# Mutating a minibinder against an archaeal DksA C4-type domain-containing protein

The target is a DksA C4-type domain-containing protein from Archaea, or possibly one domain of it.

Target sequence: MHNCNFNKTSLLVELRRTLWRLETYKKDAKTANHPLCGKLLDELEHDLKKYSKKLEDAVTGLAKEGKYGFCEKC

Starting binder sequence: GLSNFDVDEFLEEVRRRSGGKVTEKYVEEVKNDPEAKEIIREFFSDFKKDGLSDEDIFNIVLNIILLFVKEKKQ

In silico complex, binder last:
């Protein structure tokens, strides 16, 4: 039970870190005049934002139900 | 709203509440990581918009901070 909640939090963090880094990746694709790479990165960003929100909502739901807590063994 | 949230002050509160699990060195590492600070700020803002209490947000972000620290120690 605690591992699943910790795993959701871990995935959410990884998605947010990737989204943060995509800003630089998109800038680099534009600077290099690689429009197909830029388009792929935009699509990836859109999909990652969607799943980041889904994970955020899952964590929020657990918290509102009183099922989320500090993981001492994680 | 967001301009009033002080990530540095929040990190010190995490250290105080952690019972020794989050050291002063860990807090300084996060304070000097602009990616981590922005992600924490975004989580606080997003969870507040989701309707979570400040205490629920504290517990979630506490776990997020521990994930950042563990990732750097690996």

All structures here are computed rather than measured, as is every verdict on whether a mutation strengthens binding, weakens it or leaves it alone.

## Ile60 to Arg and Phe68 to Leu

The starting design is the first template, and mutating its Ile60 to Arg and Phe68 to Leu gives a large predicted loss of affinity. Both residues sit in binder helix 4, where Ile60 rests against target Val59 and Tyr68, and Phe68 against target Val13 and Arg17. The mutant cannot be placed reliably on the target. A charge in a nonpolar contact may be costly, as may the loss of an aromatic ring, but the effects cannot be separated.

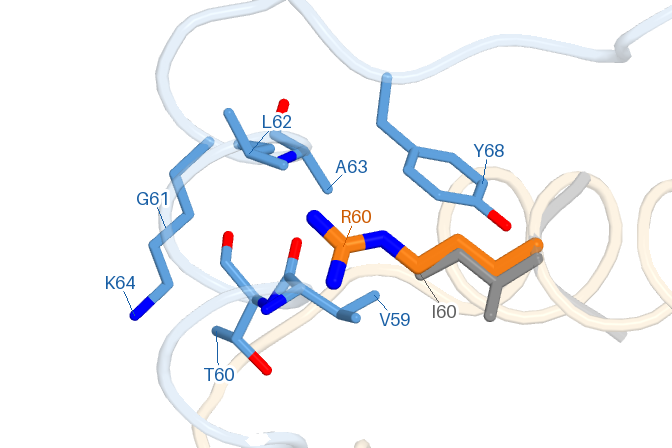
Ile60 to Arg, overlaid on the template's pose, with the old side chain gray, the new one orange and target residues, including Val59, Ala63 and Tyr68, blue. The close-ups each come from a single predicted structure, whose polar contacts are dashed; only those that persist from model to model count as bonds in the text.

## Asp46 to Tyr and Lys70 to Met

Predicted affinity decreases when binder Asp46 becomes Tyr and Lys70 becomes Met. Asp46, in helix 3, forms a salt bridge with target Arg16 while lying near the like charge of target Glu56. Lys70, in helix 4, only grazes target Phe6. The mutant's binding mode is uncertain. Tyrosine cannot keep the salt bridge, which makes it the likelier cause, though neither mutation is isolated here.

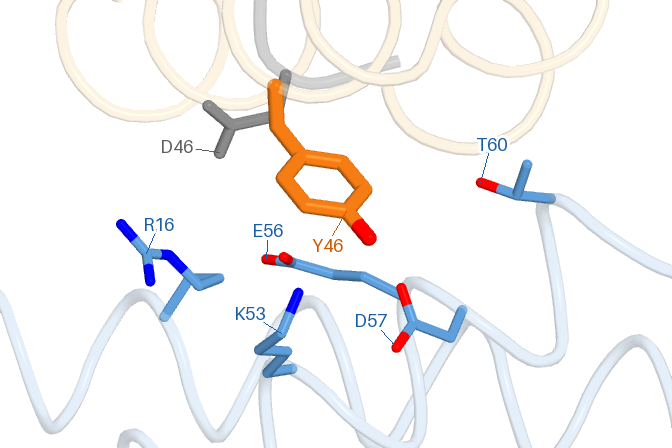
Asp46 to Tyr, shown with target Arg16, Lys53 and Glu56.

## Ile39 to Asp

Ile39 to Asp, in binder helix 3, brings a predicted loss. The isoleucine lies against target Arg16 and Arg17, whose long carbon chains offer nonpolar surface. Aspartate forms a salt bridge with Arg17, but binder Glu35 loses its own bridges to target Arg17 and Arg21. The new acid seems to compete with an existing one while giving up useful packing.

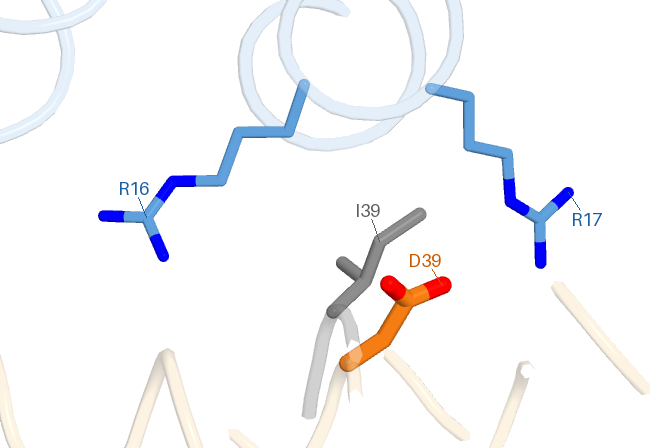
Ile39 to Asp beside target Arg16 and Arg17.

## Ile60 to Trp

With Ile60 to Trp in binder helix 4, predicted affinity decreases. Isoleucine fits against target Val59 and Tyr68, whereas the tryptophan mutant yields no dependable model of the complex. Since both side chains are hydrophobic, the result suggests that size and shape matter at this site too.

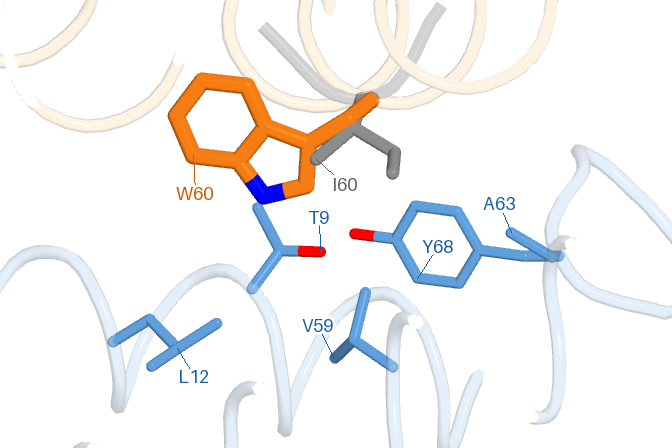
Ile60 to Trp, with target residues including Val59, Ala63 and Tyr68.

## Leu52 to Tyr

A large predicted loss follows Leu52 to Tyr, in the loop between binder helices 3 and 4. Leucine nestles against target Thr60, Ala63 and Lys64. The mutant's placement is too uncertain to assign new contacts, but a rigid ring tipped with a hydroxyl may fit poorly where the loop meets the target helix.

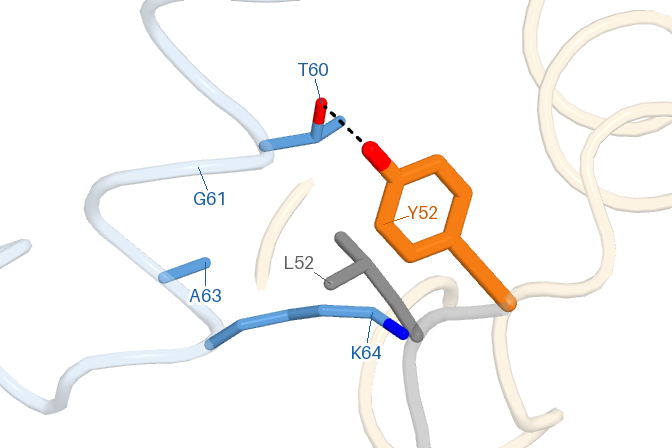
Leu52 to Tyr near target Thr60, Ala63 and Lys64.

## Asp50 to Pro

Mutating Asp50 to Pro, in binder helix 3, sharply decreases predicted affinity. On the target, Asp50 forms a salt bridge with Lys53, touches Glu56 and Thr60, and hydrogen-bonds to Thr60, despite the nearby negative charges of Glu56 and Asp57. It also makes a backbone hydrogen bond to target Lys64. No trustworthy complex emerges for the mutant. Proline lacks the carboxylate and restricts the backbone, so it could disturb both kinds of interaction.

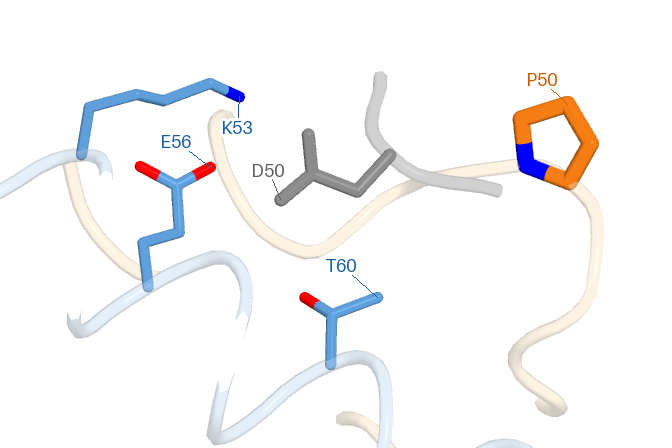
Asp50 to Pro, overlaid on the template's pose, with target Lys53, Glu56 and Thr60.

## Lys70 to Ile

Lys70 to Ile, in binder helix 4, leaves predicted affinity about the same. The lysine only brushes target Phe6, and isoleucine finds no lasting partner. Binder Lys21 and Leu62 lose contact with target Phe70 at no evident cost. Position 70 appears peripheral, and the template keeps its lysine.

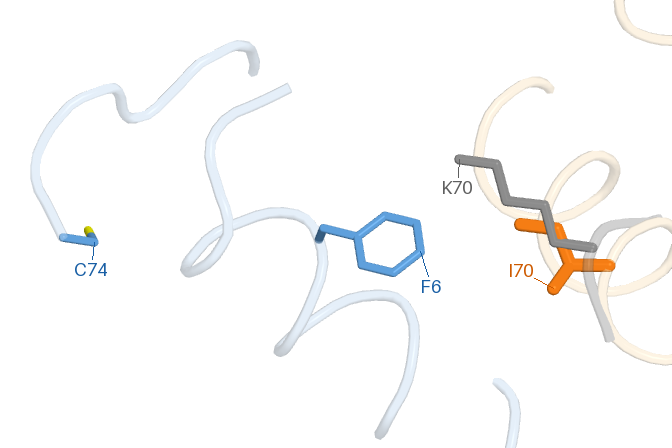
Lys70 to Ile, shown with target Phe6 and Cys74.

## Leu52 to Ala and Ile60 to Leu

Together, Leu52 to Ala in the binder loop and Ile60 to Leu in helix 4 produce a predicted loss. The original residues cover adjoining target surfaces: Thr60, Ala63 and Lys64 for Leu52, and Val59 and Tyr68 for Ile60. How the mutant would sit is unclear. Alanine removes much of a packing side chain, while leucine keeps isoleucine's volume but moves its branch. Either could loosen the fit.

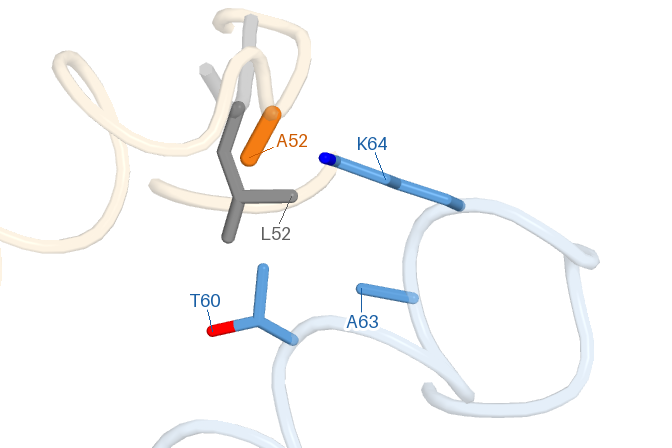
Leu52 to Ala beside target Thr60, Ala63 and Lys64.

## Lys21 to Tyr

Predicted affinity holds steady with Lys21 to Tyr, in a binder loop. Lysine leans on target Phe70. Tyrosine keeps that contact and also touches and hydrogen-bonds to target Glu72. An added hydrogen bond may be worth little when it replaces bonds to water, which could be the case here. The starting design remains the template.

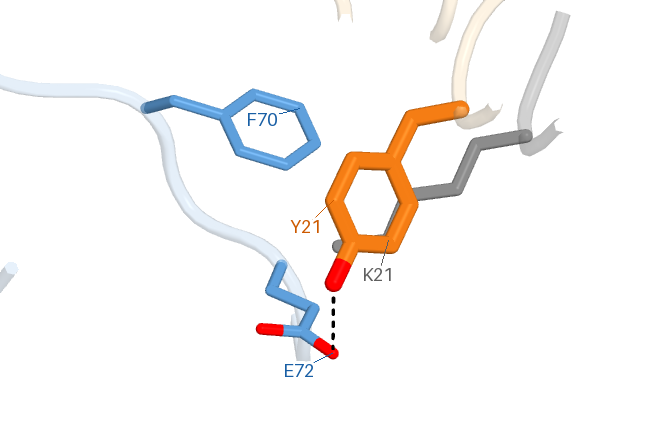
Lys21 to Tyr with target Phe70 and Glu72.

## Glu71 to Leu

Glu71 to Leu, in binder helix 4, gives a predicted gain. The glutamate sits close to another negative charge, target Glu14. Leucine makes no persistent target contact in this model, although binder Asn63 now reaches target Phe6. The benefit plausibly comes from relieving repulsion, which requires no new contact from the replacement. This mutant becomes the template.

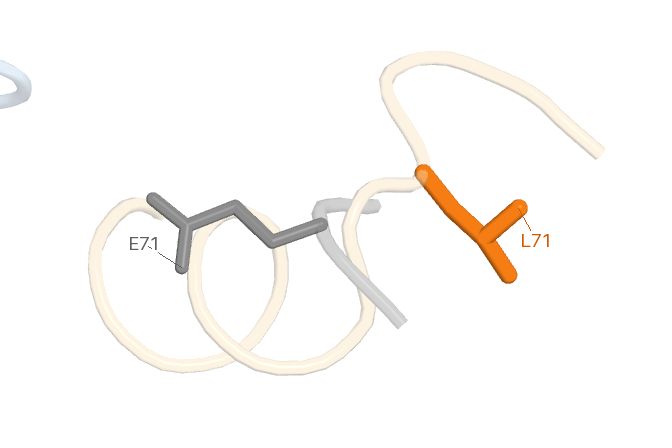
Glu71 to Leu, with the old binder overlaid on the new pose and no target residue near enough to draw.

## Phe43 to Asp

Changing Phe43 to Asp in binder helix 3 causes a large predicted loss. The ring covers target Leu12, Val13 and Arg16, and without it the binder has no convincing placement. Aspartate could in principle pair with the arginine, but a short, charged side chain is probably a poor match for the neighbouring leucine and valine.

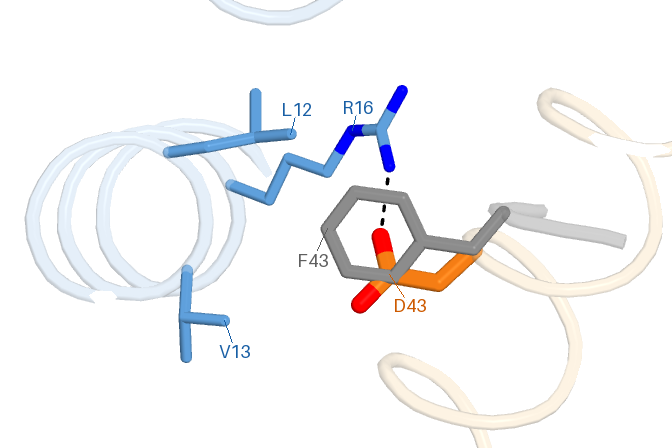
Phe43 to Asp beside target Leu12, Val13 and Arg16.

## Asp46 to Asn

Predicted affinity decreases steeply with Asp46 to Asn, in binder helix 3. The salt bridge to target Arg16 disappears, and asparagine instead touches and hydrogen-bonds to target Glu56. Binder Asp50 also loses its contact with Glu56 and its hydrogen bond to target Thr60. Because Asp and Asn are nearly the same size, charge is the likely explanation: pairing with Arg16 seems to outweigh repulsion from Glu56. That reading also fits the earlier mutant carrying Tyr46.

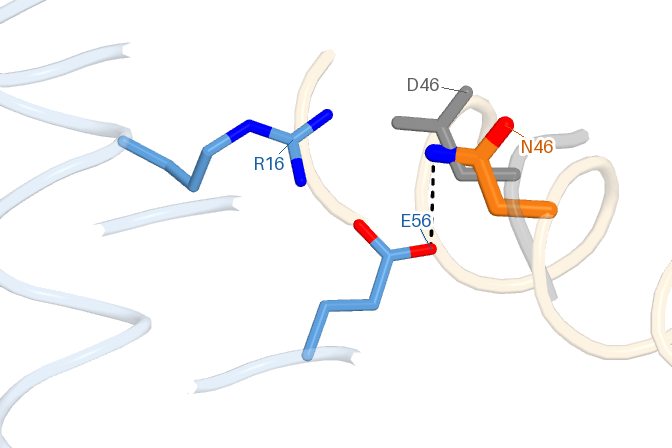
Asp46 to Asn with target Arg16 and Glu56.

## Leu62 to Gln

When Leu62 in binder helix 4 becomes Gln, predicted affinity increases. Both side chains lie against target Phe70. Elsewhere, binder Phe47 gains contact with target Thr60, while binder Asp50 loses its hydrogen bond to that threonine and binder Leu52 parts from target Ala63. These mixed shifts do not explain the gain. Gln62 joins Leu71 in the template.

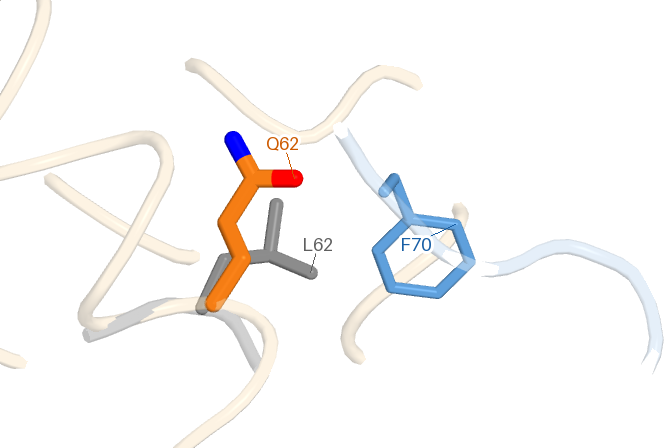
Leu62 to Gln next to target Phe70.

## Ile60 to Met

Ile60 to Met, in binder helix 4, results in a predicted loss. Methionine still meets target Val59 and Tyr68. However, binder Lys21 leaves target Phe70, and binder Asn63 loses its contact with target Phe6 and its hydrogen bond to the backbone of target Gly69. The compact, beta-branched isoleucine may seat this helix better than a flexible chain does, consistent with the losses in mutants carrying Arg, Trp or Leu here.

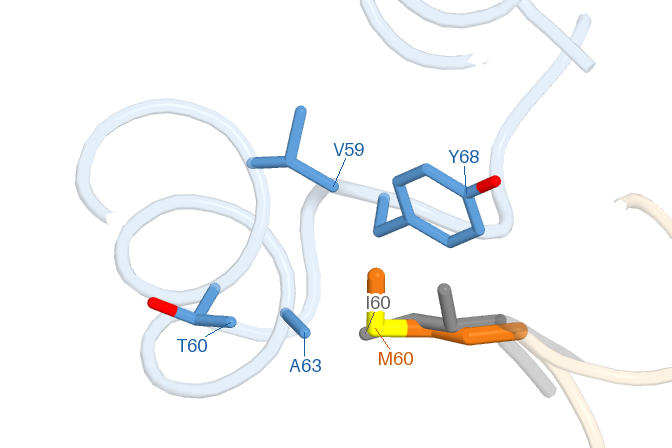
Ile60 to Met among target Val59, Thr60, Ala63 and Tyr68.

## Ile39 to Trp

The mutation Ile39 to Trp, in binder helix 3, greatly decreases predicted affinity. In the current template, isoleucine contacts target Arg16, Arg17 and Trp20. Tryptophan instead meets target Val13 and Arg17, and binder Glu35 loses its salt bridges to target Arg17 and Arg21, along with its packing against Arg21. Aspartate at position 39 disrupts the same bridges, suggesting that isoleucine fills this site while leaving the arginines available to Glu35.

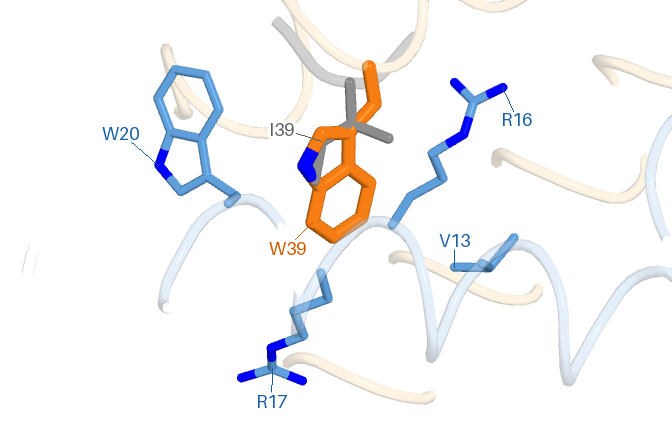
Ile39 to Trp with target Val13, Arg16, Arg17 and Trp20.

## Asn59 to Val and Leu67 to Ile

Asn59 to Val and Leu67 to Ile, both in binder helix 4, yield a predicted gain. Asn59 scarcely reaches target Tyr68, whereas valine settles against target Tyr68 and Gly69. Ile67 keeps the leucine's contacts with target Phe6, Thr9, Ser10 and Val13. Added nonpolar packing at position 59 could help, as could a subtler change of fit at 67, so the credit belongs to the pair. Both enter the template.

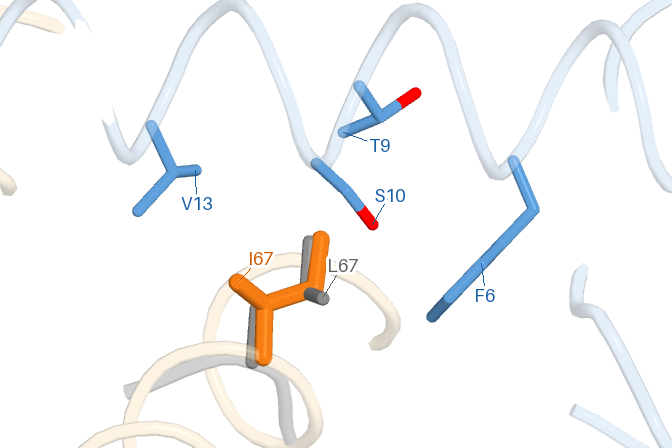
Leu67 to Ile beside target Phe6, Thr9, Ser10 and Val13.

## Asp50 to Arg and Val61 to Ala

Combining Asp50 to Arg in binder helix 3 with Val61 to Ala in helix 4 decreases predicted affinity. Arginine trades the salt bridge with target Lys53 for bridges with target Glu56 and Asp57, keeping the contact with Thr60 and the backbone hydrogen bond to Lys64. Nearby, binder Phe47 shifts from target Thr60 to target Val59, and binder Asp46 and Leu52 pick up target Glu56 and Ala63, respectively.

These contacts do not account for a loss. Neither residue at binder position 61 steadily touches the target, but the smaller alanine might weaken the binder's own packing.

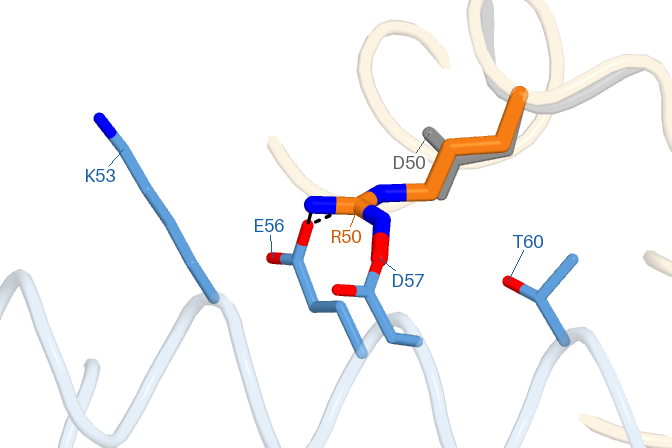
Asp50 to Arg with target Lys53, Glu56, Asp57 and Thr60.

## Asp50 to Arg and Asp56 to Gln

Pairing binder Asp50 to Arg with Asp56 to Gln leaves predicted affinity essentially unchanged. Arg50 again bridges to target Glu56 and Asp57. In helix 4, Asp56 touches target Ala63, while glutamine hydrogen-bonds to that residue's backbone. Target Trp20 gains a hydrogen bond with binder Glu42 and loses contact with binder Glu35.

Arginine is thus tolerated in this combination. Ala61 may have harmed the previous mutant, or Gln56 may offset a cost of Arg50. The template stays as it is.

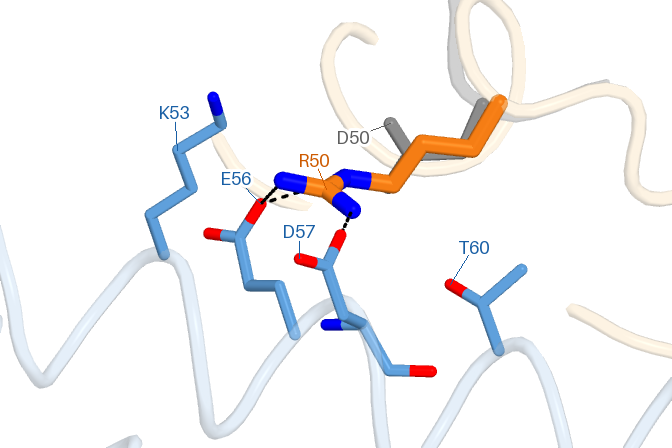
Asp50 to Arg in this mutant, near target Lys53, Glu56, Asp57 and Thr60.

## Phe43 to Leu and Leu66 to Pro

Phe43 to Leu in binder helix 3, together with Leu66 to Pro in helix 4, is predicted to be roughly neutral. Leu43 retains contact with target Leu12 and Arg16 but not Val13, and Pro66 gives up the leucine's contact with target Phe70. Binder Phe47 now reaches target Leu12 and Glu56, and binder Leu52 reaches target Ala63, which may compensate. Unlike aspartate, leucine keeps position 43 nonpolar. Proline usually strains a helix, yet the pair shows no net penalty. Neither mutation is carried forward.

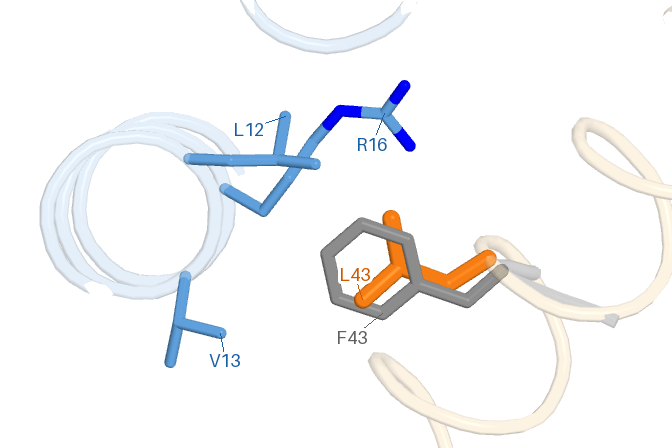
Phe43 to Leu beside target Leu12, Val13 and Arg16.

## The final design and what the target favors

The best design carries Asn59 to Val, Leu62 to Gln, Leu67 to Ile and Glu71 to Leu. It shows a large predicted gain over the start, and its interface is modelled with confidence.

Final binder sequence: GLSNFDVDEFLEEVRRRSGGKVTEKYVEEVKNDPEAKEIIREFFSDFKKDGLSDEDIFVIVQNIILIFVKLKKQ

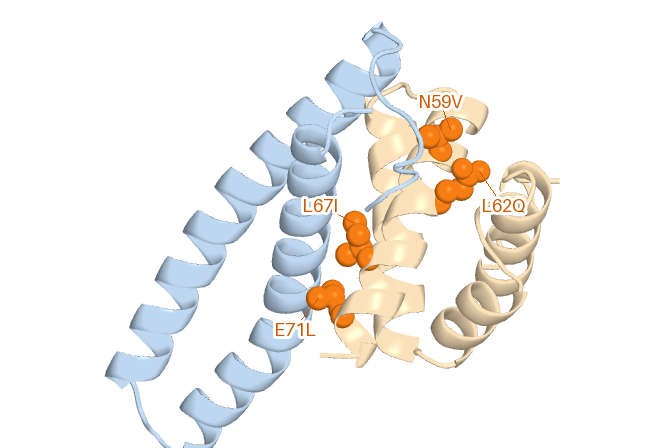
The whole final complex, with the target pale blue, the binder pale orange and side chains that differ from the start as orange spheres.

Along binder helix 3, the predictions favor nonpolar residues flanked by acids that pair with the target's arginines. Ile39 lies against target Arg16, Arg17 and Trp20, and Phe43 covers target Leu12 and Val13, with leucine tolerated there in one combination. Binder Glu35 bridges to target Arg17 and Arg21, and Asp46 appears to need its charge for target Arg16. Binder position 50 accepts Asp or, alongside Gln56, Arg, while the following loop favors Leu52 against target Thr60 and Lys64.

Along binder helix 4, the predictions favor compact, branched hydrophobic side chains: Val59 and Ile60 at target Tyr68, and Ile64 and Ile67 at target Val13. Binder Asn63 supplies hydrogen bonds to the target loop around Tyr68. Glutamine is preferred to leucine at binder position 62, and an uncharged leucine to glutamate at 71, where it touches target Glu14 in the final model.

The predictions argue against bulky aromatic rings at binder positions 39, 52 and 60, aspartate at 39 or 43, a neutral residue at 46 and proline at 50. They also favor judging any new salt bridge or hydrogen bond by what it displaces, since an added contact often brings no predicted gain against this target.